# Side-chain replacements in a minibinder against a phage tail assembly protein

The surface covered by the binder lay near the N-terminus of the target, a phage tail assembly protein, where short strands and their connecting loops presented acidic side chains, small polar residues and exposed backbone. The binder, a 71-residue miniprotein, laid two helices across this patch.

Target sequence: MIDPNKTFDLKAPFEHEGETYSQVRLRRPKGRELREMRNAAGRPNAAAGDIYFKAYATLSELPEAVFDEMDGVDVRQIEAWLDSLLGN

Starting binder: SASPEEVEQLRQGFEQLAQVFYNAIMQAREEARAQGLAEEAREPVFEMMQAQRKILRKLRKRIEELAAEAQ

The predicted pose of the binder on its target:
Amino acid sequence: MIDPNKTFDLKAPFEHEGETYSQVRLRRPKGRELREMRNAAGRPNAAAGDIYFKAYATLSELPEAVFDEMDGVDVRQIEAWLDSLLGN
Amino acid sequence: SASPEEVEQLRQGFEQLAQVFYNAIMQAREEARAQGLAEEAREPVFEMMQAQRKILRKLRKRIEELAAEAQ
């Protein structure tokens, strides 16, 4: 059985609004979510960062602000995983 | 009813508790790494983080409610 979630151990744990983030867990996106991301990326003036950060928040059930405060090294790990699902 | 001073004392207690929780999570994470239990230990540390977060969210919500009533 393939685990539908991906857990990331953060290289740079942090606190946001008192809450500790040392790991984050994202579920795999549903087909509708992948379609929405691809459609958004194909529009003129697409904002790839906004598309990706909204996806991180949705898939983790955490506010976008958590990912805004996260170290870039950890964001890149999550981005690479999501890119692998998108076929990039 | 809680006074503004009492609400502020509760906020300081929240911050102290959050620091204790942070230190506990970092210690548990370090102990798991030192024992070479990376994958099996990952789930217990995550569960600890989630349980502590639930506690802090309830406390923060209650403090915000008391602060609103003190206004």

All structures and binding effects described here were model predictions, and experiments might show otherwise. Each candidate was made from the current lead, initially the starting binder, and compared with it.

## Contacts with the strands and the P13 loop

Given Y22->L in helix 1 and R42->E in helix 2, the first candidate was expected to fall short of the current lead in binding. Binder Y22 had rested against target E15 and T20, while R42 had formed a salt bridge with target D9. The candidate could not be placed reliably on the target. A lost ring and a new negative charge near D9 were both plausible causes, but could not be separated.

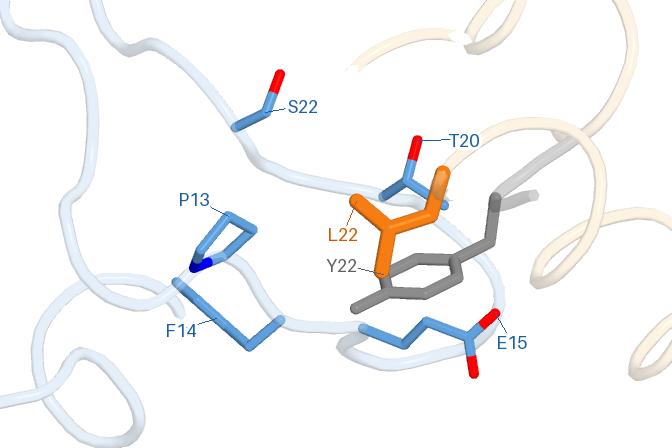
Y22->L near target P13, F14, E15, T20 and S22, with the old side chain gray, the new one orange and target residues blue. In every panel, a dashed line is a polar contact in that particular model; the discussion ignores those that don't recur across predictions.

Under F21->L and R42->S together, the interface was predicted to become weaker. Binder F21, in helix 1, had only grazed target T20, whereas R42 had engaged T7, D9 and Q23. No dependable binding mode emerged. Serine could not preserve the salt bridge to D9, although a cost at position 21 remained possible too.

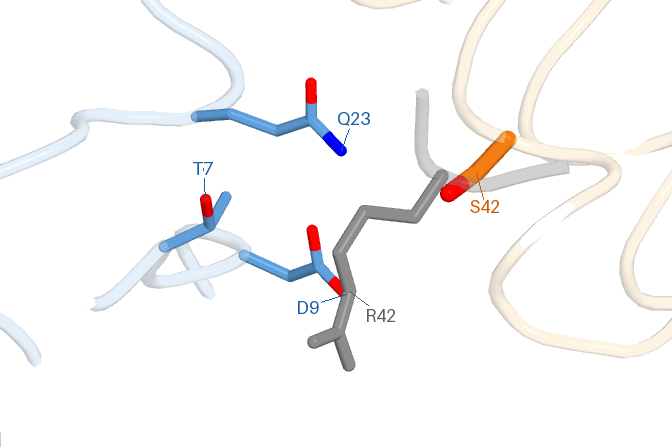
R42->S, overlaid on the earlier design's pose, with target T7, D9 and Q23.

Modeling suggested that R53->P, in helix 2, loosened binding. The arginine had lain against target E19 and Y21, pairing with the charge of E19 and hydrogen-bonding to the T20 backbone. The candidate's placement was uncertain, but proline could offer neither polar interaction and probably distorted the helix as well.

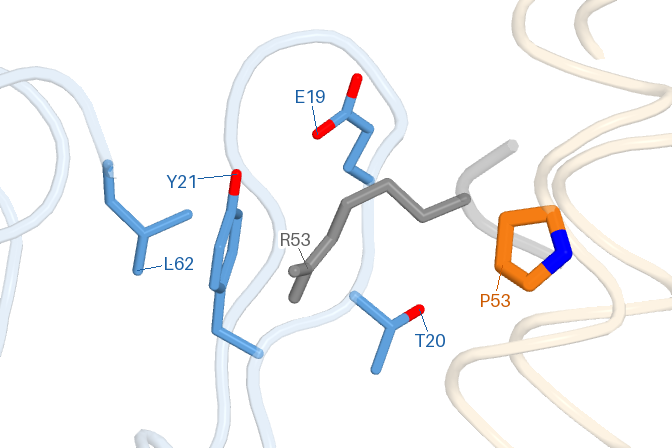
R53->P, overlaid on the earlier pose, with target E19, T20, Y21 and L62.

Incorporating M26->F in helix 1 was predicted to reduce affinity. Methionine had fitted against the target's loop residue P13. With no trustworthy complex to inspect, one could only infer that a rigid ring suited this space less well than a flexible chain.

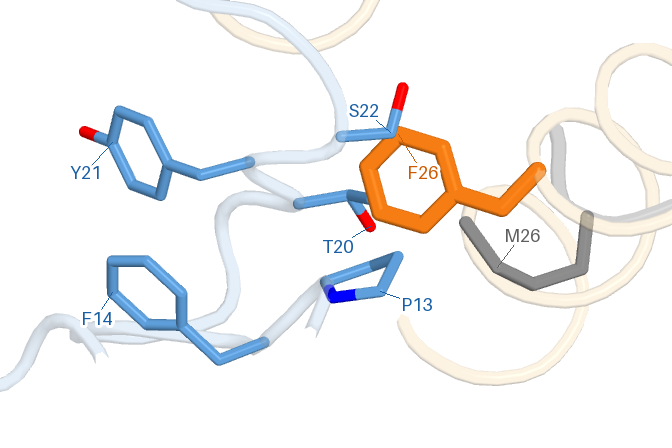
M26->F, overlaid on the earlier pose, with target P13, F14 and T20 to S22.

Against the current lead, Y22->T was predicted to make a poorer binder. The position of the candidate on the target was unresolved. Threonine, short and branched, was unlikely to span target E15 and T20 as the tyrosine ring had, and it generally favors helices less.

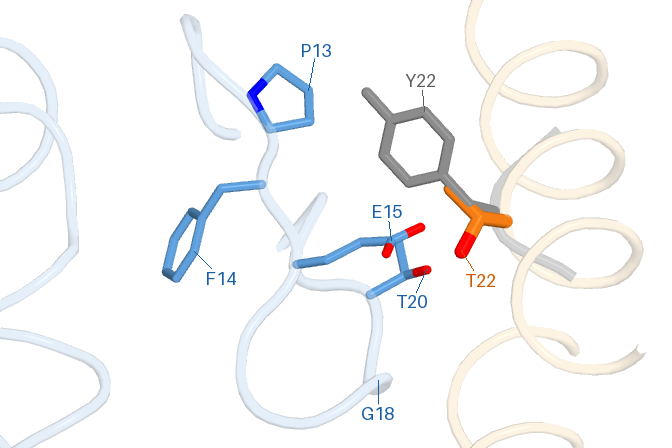
Y22->T, overlaid on the earlier pose, with target P13 to E15, G18 and T20.

With E43->D in helix 2, modeled binding was probably compromised. The glutamate had formed a salt bridge with target R25, and the aspartate version found no convincing fit. Since the charge was unchanged, the shorter reach was a likely cause.

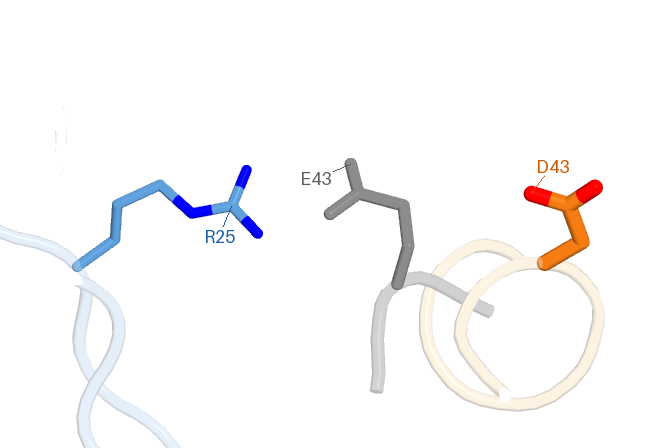
E43->D, overlaid on the earlier pose, with target R25.

## Helix 2 along the stretch from G18 to R25

Given L56->M, the candidate was expected to surpass the current lead in binding by a wide margin. Leucine had scarcely reached target G18 and E19, whereas methionine settled against G18. Glycine leaves its backbone exposed, and a longer, unbranched chain plausibly covered it better. Elsewhere, binder F14 gained contact with target E17, and binder Y22 with target P13 and F14, while R42 lost its packing against D9 and R60 its hydrogen bond to the E17 backbone. This candidate became the current lead.

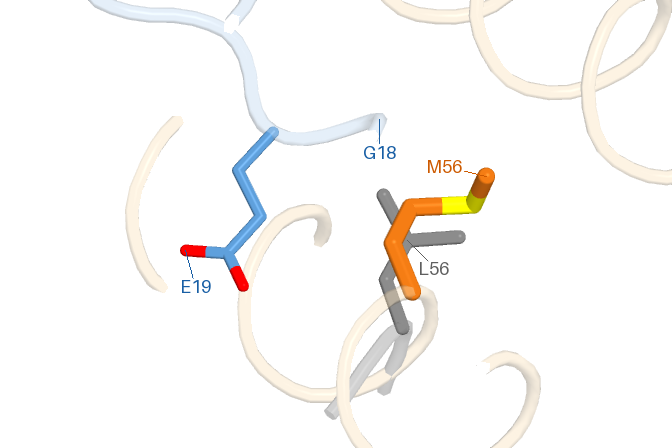
L56->M with target G18 and E19.

Under F46->M, the predicted interface became much weaker. The phenylalanine had lain across target Q23 and R25, with a hydrogen bond from its backbone to Q23. The new complex was too uncertain to interpret, but a flat ring may have supported those long side chains in a way that methionine could not.

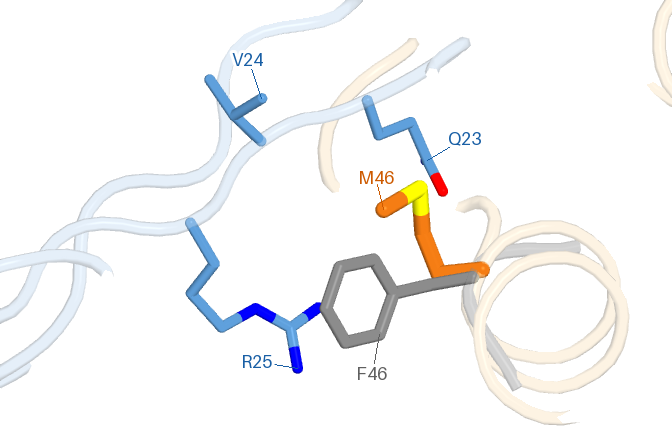
F46->M, overlaid on the earlier pose, with target Q23, V24 and R25.

The modeled complex suggested that M49->E tightened binding. Methionine had simply rested on target T20, Y21 and Q23. Glutamate lay along T20, Y21 and S22 and added hydrogen bonds to the S22 side chain and the backbone of S22 and Q23, apparently satisfying polar groups that methionine had only covered. Binder R29 also reached target P13, R33 paired with D9, and R53 lost its E19 salt bridge while gaining a bond to the Q23 backbone. E49 was carried forward alongside M56.

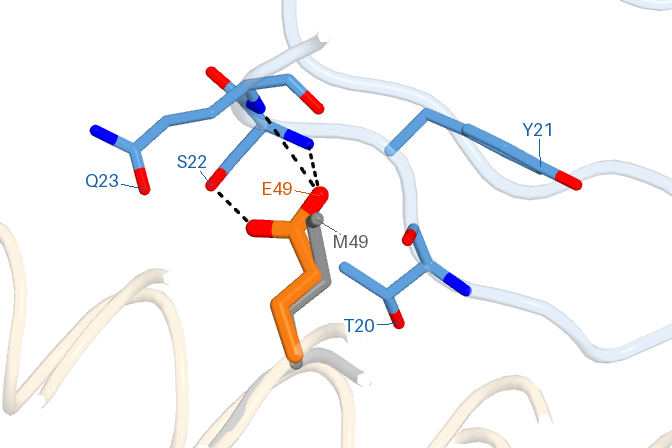
M49->E with target T20, Y21, S22 and Q23.

## Both helices around the E17 and G18 turn

Incorporating Y22->F was predicted to leave affinity about the same. Tyrosine had contacted target F14, E15 and T20, and phenylalanine contacted P13, F14 and T20. Set beside the threonine result, this implied that the ring mattered more than its hydroxyl. The current lead kept tyrosine.

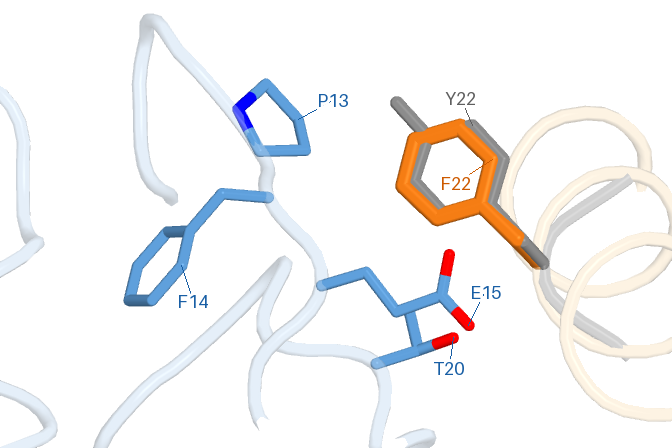
Y22->F with target P13, F14, E15 and T20.

Against the current lead, F21->P was predicted to yield a poorer binder. Either residue only brushed target T20, so the cost more likely came from proline disturbing helix 1. Binder Q19 gained a hydrogen bond to target E15, while the backbone of F46 lost its bond to Q23.

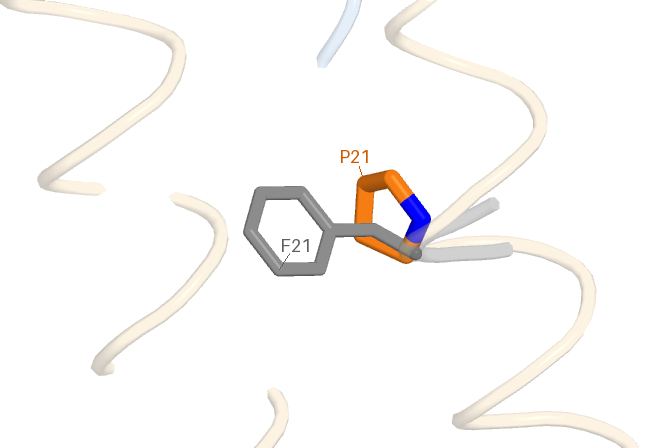
F21->P, with no target residue near enough to be drawn.

With E49->D and R60->G, both in helix 2, modeled binding was probably compromised severely. E49 had hydrogen-bonded to target S22 and Q23, and R60 had formed salt bridges with E17 and E19. No credible arrangement was found for the candidate. Aspartate may have been too short, while glycine removed a positive charge and may have loosened the helix. Neither could be blamed alone.

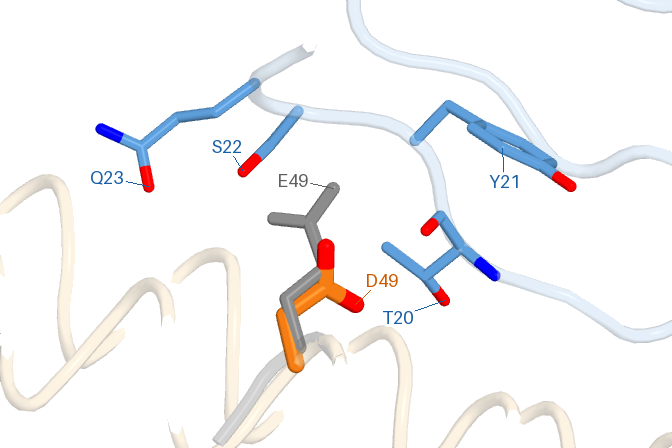
E49->D, overlaid on the earlier pose, with target T20 to Q23.

Given A18->E in helix 1, the candidate was expected to bind less well than the current lead. Alanine had sat against target G18. Glutamate kept that contact but also pressed against target E15, where the like charges presumably repelled. Binder F14 lost contact with target E17, binder Y22 lost contact with target F14, and the backbone bond from F46 to Q23 disappeared.

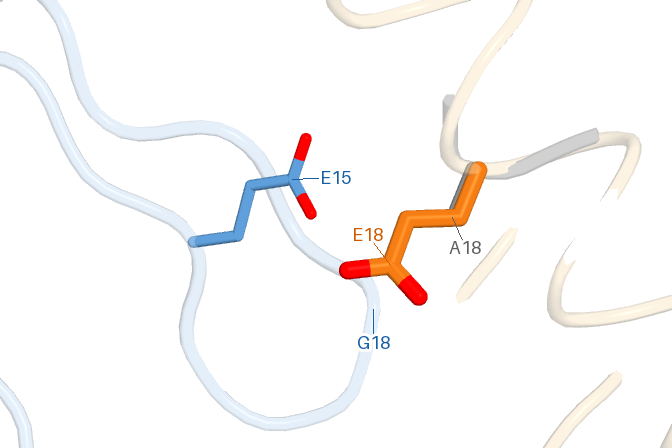
A18->E with target E15 and G18.

## Polar groups around T20 and S22

Under M26->Q in helix 1 and V45->L in helix 2, the interface was predicted to become stronger. Glutamine retained methionine's contact with target P13 and added a hydrogen bond to S22, whereas leucine, like valine, hardly met Q23. Binder Y22 gained a bond to the P13 backbone, although R29 lost its contacts with L10 and P13, and R33 its salt bridge with D9. The new bond to S22 offered one explanation and leucine's greater preference for helices another, but neither replacement was tested alone. Both entered the current lead.

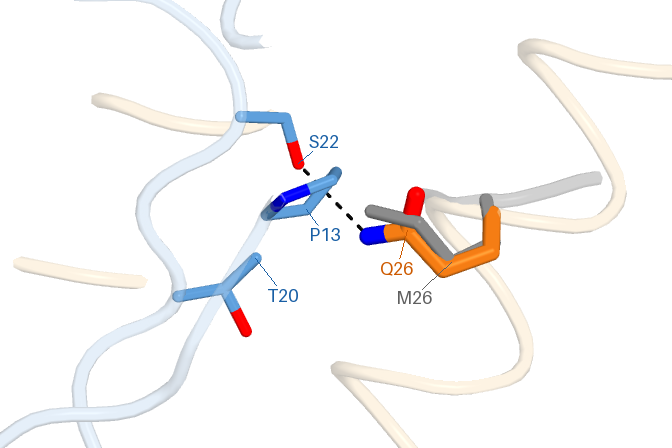
M26->Q with target P13, T20 and S22.

Modeling suggested that Q52->V, in helix 2, greatly loosened binding. The glutamine had hydrogen-bonded to the backbone of target G18 and T20. The candidate had no well-defined position on the target, consistent with a short, nonpolar side chain leaving those backbone groups without a partner.

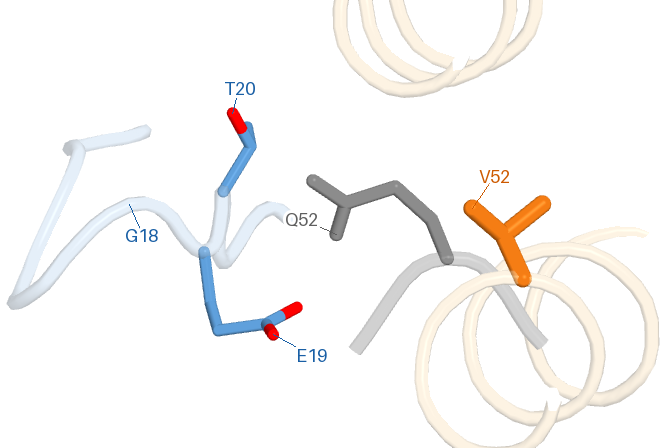
Q52->V with target G18, E19 and T20.

Incorporating E49->Y was predicted to reduce affinity sharply. The resulting geometry could not be trusted, but the bulky ring probably neither fitted along target T20 to S22 nor reproduced the carboxylate's hydrogen bonds to S22 and Q23.

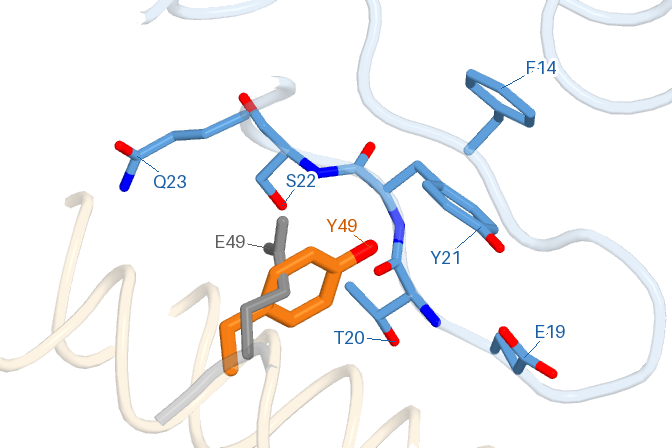
E49->Y, overlaid on the earlier pose, with target F14 and E19 to Q23.

## The interface as a whole

The best design combined M26->Q, V45->L, M49->E and L56->M. It was predicted to bind far better than the starting binder, and its interface was modeled with confidence.

Final binder: SASPEEVEQLRQGFEQLAQVFYNAIQQAREEARAQGLAEEAREPLFEMEQAQRKIMRKLRKRIEELAAEAQ

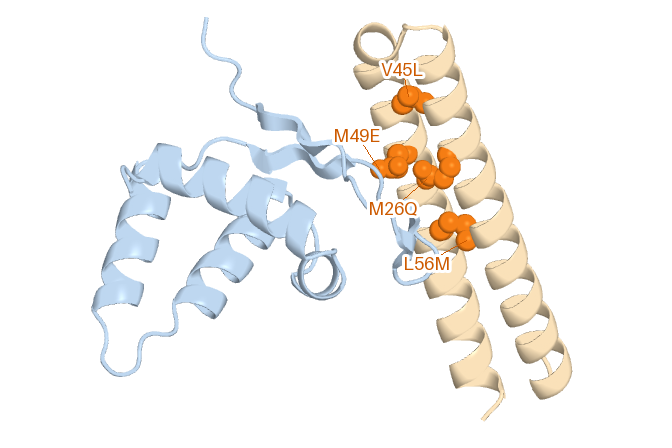
The final complex, with the target pale blue, the binder pale orange and side chains that differ from the start as orange spheres.

The predictions favored a binder that engaged the target's exposed backbone from G18 to Q23. On helix 2, this meant methionine at 56 against target G18, glutamine at 52 bonding to G18 and T20, and glutamate at 49 bonding to S22 and Q23, with phenylalanine at 46 over Q23 and R25. On helix 1, they favored a small residue at 18 and an aromatic ring at 22. Glutamine at 26 was favored in combination with leucine at 45. Around this center, the best model retained complementary charges, with binder R42 opposite target D9, E43 opposite R25, and R57 and R60 at the acidic patch of E17 and E19, while R53 bonded to the target backbone.

The predictions disfavored proline within either helix, a negative charge beside target E15, bulky rings at binder positions 26 and 49, and shorter side chains where a long one had reached a polar partner.